# Mutating a nanobody against a Nitrincola dienelactone hydrolase domain

The starting design is a 116-residue nanobody modelled against a dienelactone hydrolase domain-containing protein from Nitrincola.

Target: MTKIITQTIDNLKFSHQYVHATNTKTPKTLLLYPTWAGITEFEQKTAHKMADLGWNVWIIDVFGQDTDLSDLDNRRRAMNKILSDYEQLQKRLRAFAKFALQQDENSGYASVMGYCLGGLCAIQSTLWVEEVIQGVSLHGLLNFPKPAISLQNKSLLILNGASDPMVSIDDIAHIRDYLNTMNIDWTFVDLGHAMHSFAIPDANSPERGVAYLLSADRKSWYYLVSFLNTQK

Starting nanobody: EVKLVESGGGLVQPGGSLRLSCAASGSISSFVFIGWYRQTPGKQRDLVADINRKDTTNYGDSVKGRFTISRDNTKNTVYLQMNSLKPEDTAVYYCYGMGRNMLTYWGQGTQVTVSS

Backbone model:
């Protein structure tokens, strides 16, 4: 039940999926950033849950419609390319938010959320995109360059798995110091025993540090919904 | 950027043994897990073995009991000891690893041929 809407950036096509808000006359705009696997049934189900809560949801095709994500090696190459050029990533994130806000009625502002690689995208979007006022990262990647931030009035919620081996103790210390120094309104939640992909029901490779955990999934959902609704 | 370089491939008779090495240009202790995949002509890459930071090992079903993965952090090297080799083990063997931020790296591969 998602509608595909295509955006062109620098002659590349991005096939986003859109879910219209239900049960509200004044919907708010949410951008949902997927894992490195791209847009899957998980993101579609998540988007419908948020649409039922009054959000116009854009599931963002971060990689572009022509990027092959069908196997592990292709996903690796696509993600490494994104993580090698943060200026290009930030340019895309600005374009995604502006495009979404041009497509329907809104306040002129957006909120973002994302999982895994999408968590990194949500943080970057909140820090570097003027129109994005809130961001939520779920088991996100937290190692990225930390230059000075000029944008104001930003709010971040970081939902981290305490046993996530993709995120080191040093990564956590560095991001907390960075957000403090830049005077960002931030909340960091460390979910005990949770690994990478704790919110993804099909994740089941604990020997690789990747596993679903029901308690962390439930807690993170309550926290993210409560956080996103503070803008009402 | 970390580079992974395989060595130790070659021709061996059925029932023989071979030891593969994967040398990393950076510290292998920084990898969440590191190990080996193999690819036969016309097929996708299959997991052979991997090892995580806590030395927990994982093996593909067809190699359990015959292959042993190990690592030496001081040499930044991962080893695959292959015993009781069969013609079905003929493949290109690739080293791979996943580190922080889910960055993954593949080696260029080394040929293993098991033939009379």
């Amino acid at each position: 039940m998602t509608k595909i809407i295509t955006q062109t950036i620098d002659n590349l096509k991005f096939s986003h999926q859109y879910v219209h808000a239900t049960n509200t006359k004044t919907p708010k705009t949410l951008l949902l950033y997927p894992t490195w696997a791209g847009i899957t049934e998980f993101e579609q189900k998540t988007a419908h849950k948020m649409a039922d809560l009054g959000w116009n949801v854009w599931i963002i095709d971060v990689f572009g419609q022509d990027t092959d994500l069908s196997d592990l090696d292709n996903r690796r190459r696509a993600m490494n390319k994104i993580l090698s050029d943060y200026e290009q990533l930030q340019k895309r994130l600005r374009a995604f938010a502006k495009f979404a806000l041009q497509q329907d009625e809104n306040s002129g502002y957006a909120s973002v959320m994302g999982y895994c690689l999408g968590g990194l995208c949500a943080i970057q979007s909140t820090l570097w995109v003027e129109e994005v006022i809130q961001g939520v990262s779920l088991h996100g990647l937290l190692n990225f360059p930390k230059p000075a931030i000029s944008l104001q009035n930003k709010s971040l919620l970081i939902l981290n798995g305490a046993s996530d081996p993709m995120v080191s103790i040093d990564d956590i210390a560095h991001i907390r110091d960075y957000l403090n120094t830049m005077n960002i309104d931030w909340t960091f939640v460390d979910l005990g025993h949770a690994m990478h992909s704790f919110a993804i029901p099909d994740a089941n490779s604990p020997e690789r540090g990747v596993a679903y955990l029901l308690s962390a999934d439930r807690k993170s959902w309550y926290y993210l919904v409560s956080f996103l609704n503070t803008q009402k | 950027e970390v580079k992974l370089v395989e060595s130790g491939g070659g021709l061996v008779q059925p029932g023989g043994s071979l030891r593969l090495s994967c040398a990393a240009s950076g510290s292998i202790s920084s990898f969440v897990f590191i190990g080996w995949y193999r690819q036969t002509p016309g097929k996708q890459r299959d997991l052979v073995a991997d090892i995580n930071r806590k030395d927990t090992t994982n093996y593909g079903d067809s190699v359990k009991g015959r292959f042993t993965i190990s690592r030496d952090n001081t040499k930044n090297t991962v080893y695959l000891q292959m015993n009781s080799l069969k013609p079905e083990d003929t493949a290109v063997y690739y080293c791979y690893g996943m580190g922080r931020n889910m960055l993954t790296y593949w080696g260029q591969g080394t040929q293993v041929t098991v033939s009379s």

Numbering is sequential along each chain, with no antibody scheme. The nanobody's CDR3 places M102 in a largely hydrophobic pocket formed by the target's W36, M79, C116, L141, M166 and H196, while its N101 hydrogen bonds to the backbone of target N143 and M166. Binder F33, Y37 and D50 surround target R208, and binder W106 meets the helix carrying target D73 and R76.

The structures and binding effects here may be plausible, but all are computed, not measured. Each round mutates the baseline, meaning the best design so far.

## Round 1

The mutations are D to G at position 50 and R to K at position 53. Against the target, this variant is predicted to perform far worse than the baseline, and both are dropped.

No reliable pose emerges. Binder D50 forms a salt bridge with target R208 that glycine cannot replace, whereas R53 only grazes target P165. The missing charge is the likelier cause, though it is not tested alone.

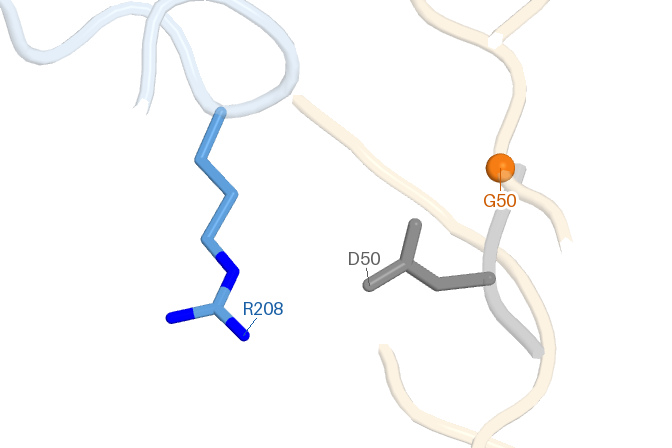
D to G at position 50 beside target R208, with the old side chain gray, the new one orange and target residues blue. The close-ups each come from a single predicted structure, whose polar contacts are dashed; the text goes by what most predictions agree on, which may be fewer bonds.

## Round 2

Next come R to Y at position 53 and Y to L at position 105. Probably, these leave the nanobody binding more tightly in the model, and both enter the baseline.

Binder Y53 rests against target P165, which arginine hardly reached. Aromatic rings stack well on proline, so this may explain the gain. Binder L105 gives up tyrosine's faint touch on target R76. Elsewhere, binder V32 gains target R208, and W106 leaves target R76.

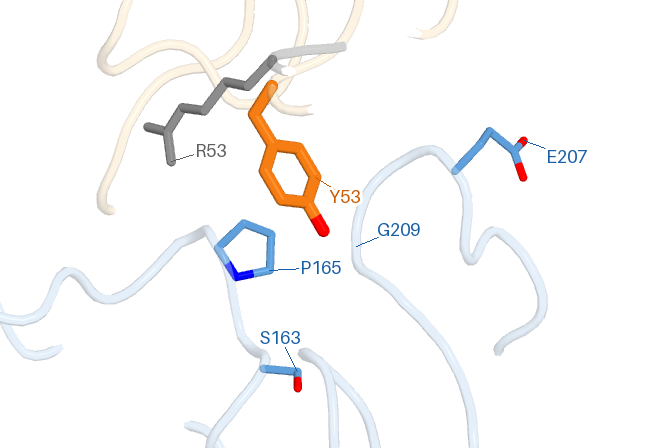
R to Y at position 53, with target S163, P165, E207 and G209.

## Round 3

With F to I at position 33, N to S at position 52 and T to S at position 56, the predicted association seems to improve. All three carry forward.

Binder I33 keeps the contact with target R208. Binder S52 preserves the hydrogen bond to target E207's backbone and adds contact with R208, while S56 now meets E207. Binder Y53 extends to target R208 and G209 as V32 loses R208, and Y37 hydrogen bonds to target R76. Smaller side chains may let this target loop nestle closer, but the credit cannot be divided.

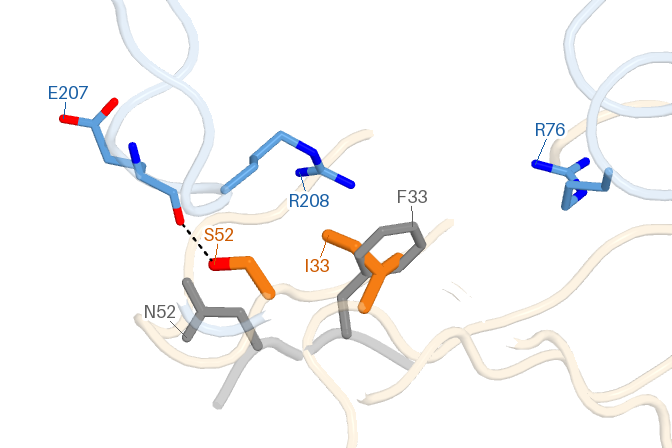
N to S at position 52 and F to I at position 33, with target R76, E207 and R208.

## Round 4

With I to P at position 33, N to E at position 58 and N to Q at position 101, the modelled hold on the target loosens. The baseline stays.

Binder P33 largely loses target R208, and E58 only skims that arginine despite its opposite charge. Binder Q101 keeps asparagine's bonds and adds target L141 and the L142 backbone, but T104 loses a hydrogen bond to target N80. Those losses may outweigh what glutamine adds.

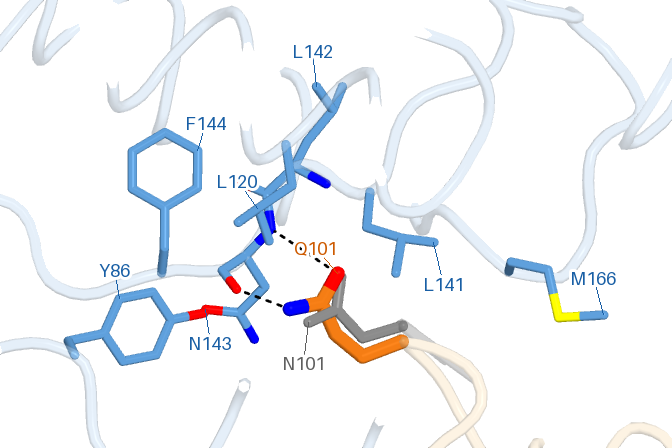
N to Q at position 101, with target L141, L142, N143 and M166.

## Round 5

This variant has S to N at position 52, S to T at position 56 and N to G at position 101. It is predicted to perform far worse than the baseline and is discarded.

The two reversions give up the contacts serine made with target R208 and E207, respectively. Binder G101 retains the backbone bond to target M166 but has no side chain to engage N143. Weakening two patches together plausibly explains the size of the drop.

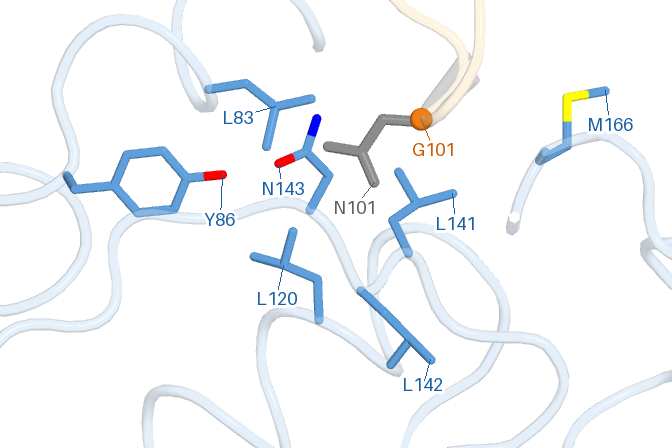
N to G at position 101, with target L141, N143 and M166.

## Round 6

Here we have Y to E at position 53, K to Y at position 54 and M to F at position 102. These probably leave the nanobody binding far less tightly in the model, so none is kept.

The variant has no dependable placement. In the baseline, binder Y53 covers target P165, R208 and G209, K54 lies against E207, and M102 fills the pocket. Adding an acid and removing a base near target E207 could be unfavorable, but any of the three might be responsible.

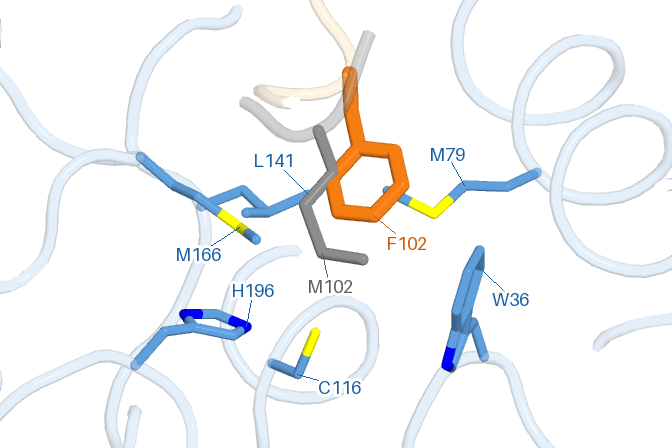
M to F at position 102, with target W36, M79, C116, L141, M166 and H196.

## Round 7

With I to M at position 33, S to G at position 52 and Y to F at position 53, the predicted association seems to deteriorate sharply. The baseline stands.

All three original residues touch target R208, and the variant yields no trustworthy pose. Glycine removes serine's hydroxyl and phenylalanine removes tyrosine's. Even modest changes may disturb this cluster when combined.

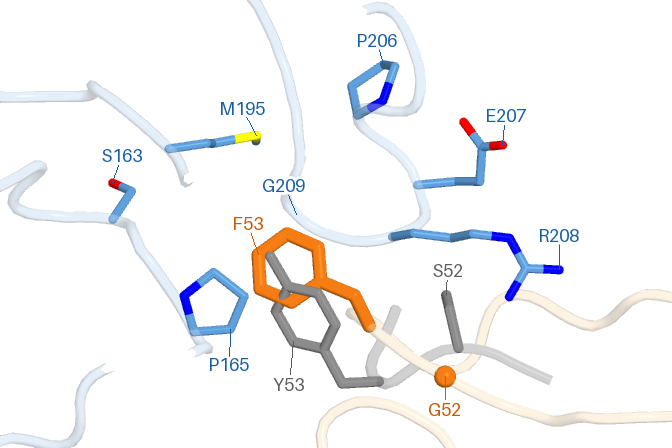
Y to F at position 53 and S to G at position 52, with target P165, E207, R208 and G209.

## Round 8

With T to N at position 57, N to S at position 101 and T to A at position 104, the computed hold loosens, and none carries forward.

Binder position 57 makes no lasting contact either way. Binder S101 loses the hydrogen bonds to target N143 and M166, while A104 loses contact with target R76 and the bond to N80. Binder M102 also slips from target H196. The shorter side chains apparently anchor CDR3 less well.

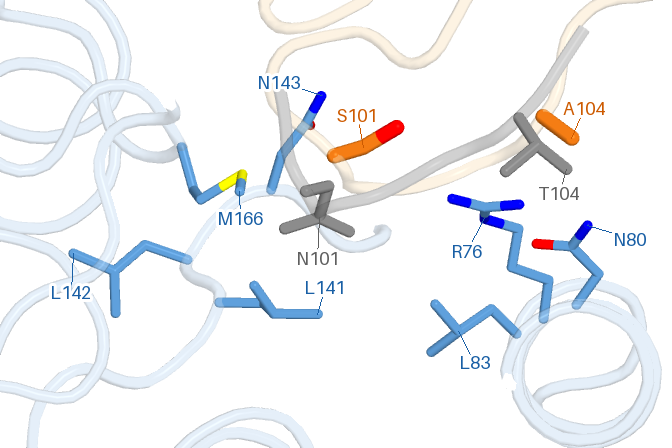
N to S at position 101 and T to A at position 104, with target R76, N80, N143 and M166.

## Round 9

The mutations are T to P at position 57, N to L at position 58 and M to Q at position 98. This variant is predicted to perform better than the baseline and replaces it.

Binder Q98 trades methionine's contact with target M166 for a hydrogen bond to R76, which binder Y37 relinquishes. Binder L58 lies against target R208, where asparagine scarcely reached, and P57 makes no stable contact. Binder Y37 and R45 now meet target D73, and T104 bonds to N80 through its backbone. An acceptor for one arginine and a nonpolar surface for the other could both help.

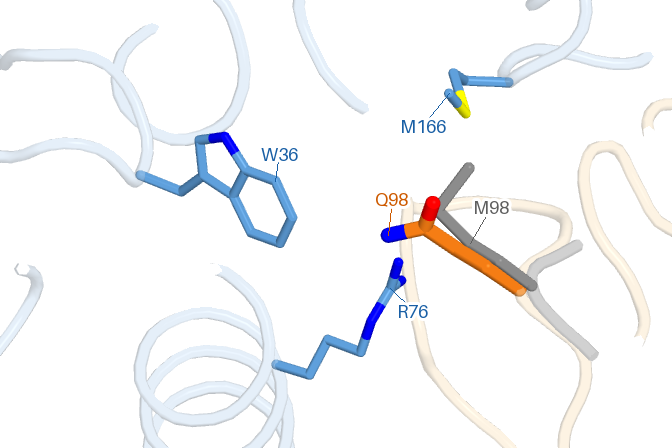
M to Q at position 98, with target W36, R76 and M166.

## Round 10

Now take Y to H at position 53 and S to P at position 56. Probably, they leave the modelled binding far weaker, and both are dropped.

No convincing pose is found. Histidine offers a smaller, more polar ring to target P165, and proline restricts the binder's backbone beside target E207. Either could unsettle CDR2.

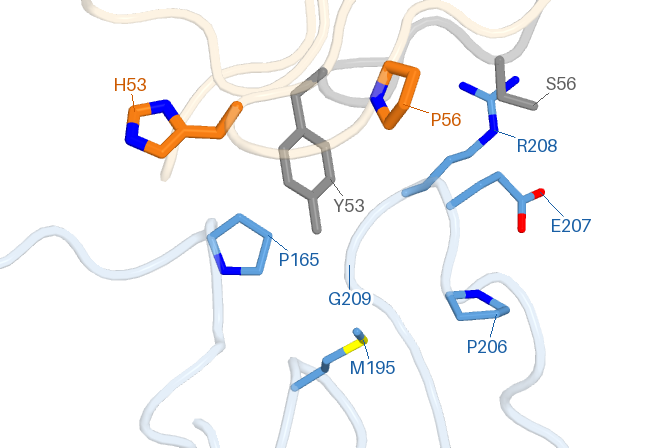
Y to H at position 53 and S to P at position 56, with target P165, E207, R208 and G209.

## Round 11

With V to M at position 32, D to E at position 50 and Y to Q at position 96, the predicted association seems to deteriorate greatly. The baseline is retained.

Binder M32 still touches target P165 and M166, and E50 still forms the salt bridge with R208. Binder Q96 mostly loses tyrosine's contact with target R76, and Y37 and R45 leave D73, although Y37 regains its bond to R76. These shifts do not clearly explain so large a drop.

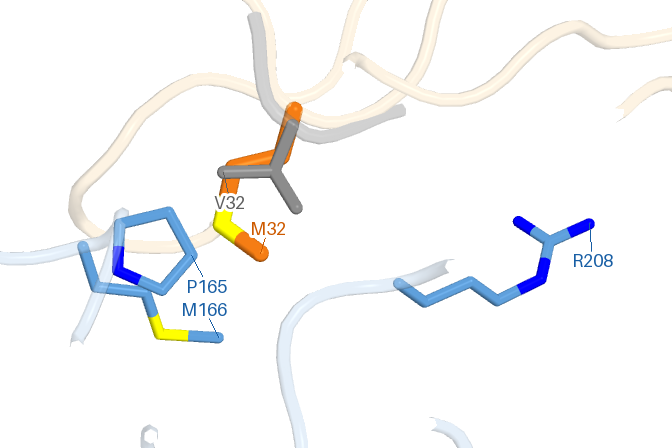
V to M at position 32, with target P165, M166 and R208.

## Round 12

With R to V at position 100, M to F at position 102 and L to V at position 103, the predicted hold loosens. None is kept.

Binder V100 keeps target S168 and adds M166. Binder F102 occupies the pocket but misses target C116, perhaps because a rigid ring cannot bend as methionine does. Binder V103 loses leucine's contacts with target N80 and L83, and T104's bond to N80 also disappears.

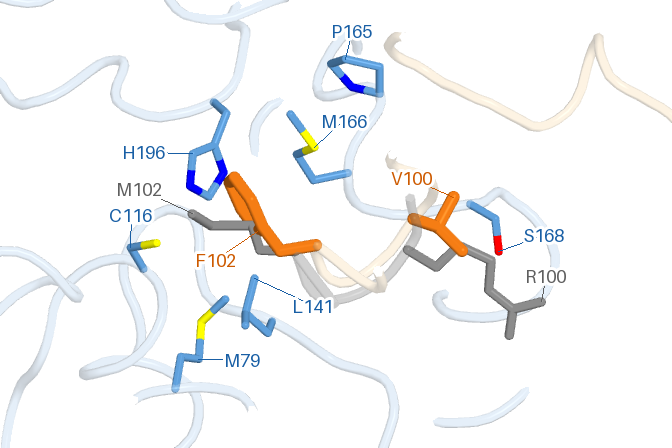
M to F at position 102 and R to V at position 100, with target M79, C116, M166, S168 and H196.

## Round 13

This variant carries S to Y at position 56, M to R at position 102 and L to Y at position 103. It is predicted to perform far worse than the baseline and is set aside.

Binder Y56 still meets target E207. Binder R102 loses target C116, L141 and H196, and putting a charge in this hydrophobic pocket is probably costly. Binder Y103 keeps target N80 but loses L83, and Q98's bond to target R76 breaks.

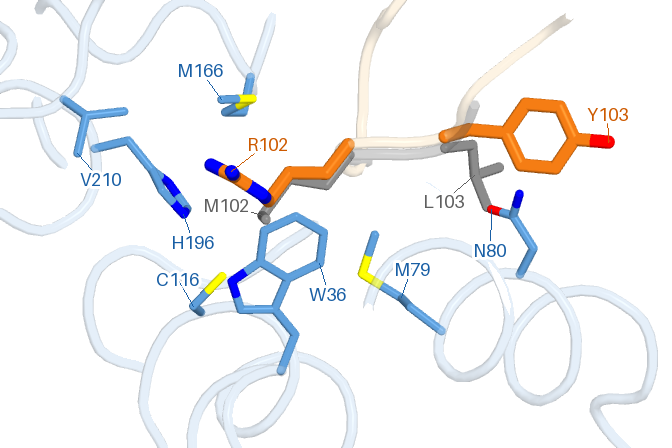
M to R at position 102 and L to Y at position 103, with target W36, M79, N80, C116 and H196.

## Round 14

The mutations are I to F at position 33, S to N at position 52 and N to G at position 101. They probably leave the nanobody binding far less tightly in the model, so the baseline stays.

Binder F33 still touches target R208, but N52 does not. Binder G101 loses the bonds to both target N143 and M166, and Y37 and R45 leave target D73. Round 5 shares the mutations at 52 and 101, which casts suspicion on that pair without separating them.

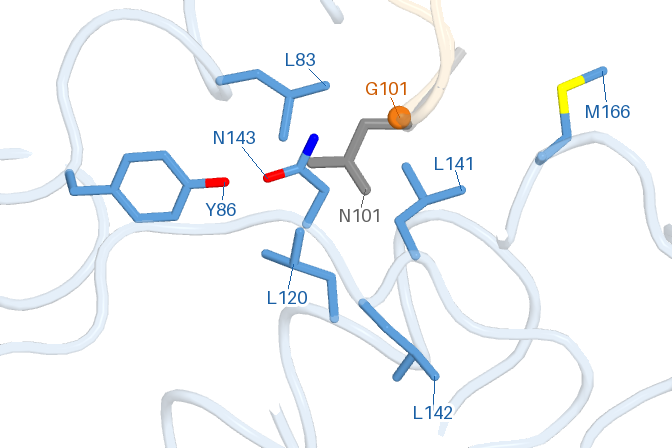
N to G at position 101, with target L83, L141, N143 and M166.

## What this target wants

The best design comes from round 9, includes the mutations from rounds 2 and 3, and is predicted to bind far better than the start, with a confidently modelled interface.

Final nanobody: EVKLVESGGGLVQPGGSLRLSCAASGSISSFVIIGWYRQTPGKQRDLVADISYKDSPLYGDSVKGRFTISRDNTKNTVYLQMNSLKPEDTAVYYCYGQGRNMLTLWGQGTQVTVSS

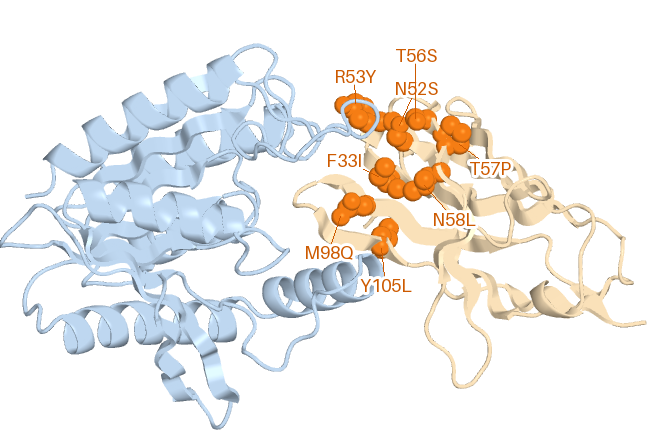
The whole final complex, with the target pale blue, the binder pale orange and side chains that differ from the start as orange spheres.

Since mutations always come in groups, individual preferences remain inferences. In CDR3, the predictions favor flexible, hydrophobic M102 in the pocket, the N101 amide against target N143, and L103 reaching target L83. Binder Y96, Q98 and T104 offer a ring and polar groups around target R76 and N80, while framework Y37 and R45 meet target D73, the latter through a salt bridge.

Around target R208, they favor acidic D50 with nonpolar I33 and L58 in the binder, small serines at 52 and 56 beside target E207, and Y53 over target P165.

They disfavor combinations that remove the charge at binder position 50, replace Y53, shrink N101, or put a ring or a charge at position 102.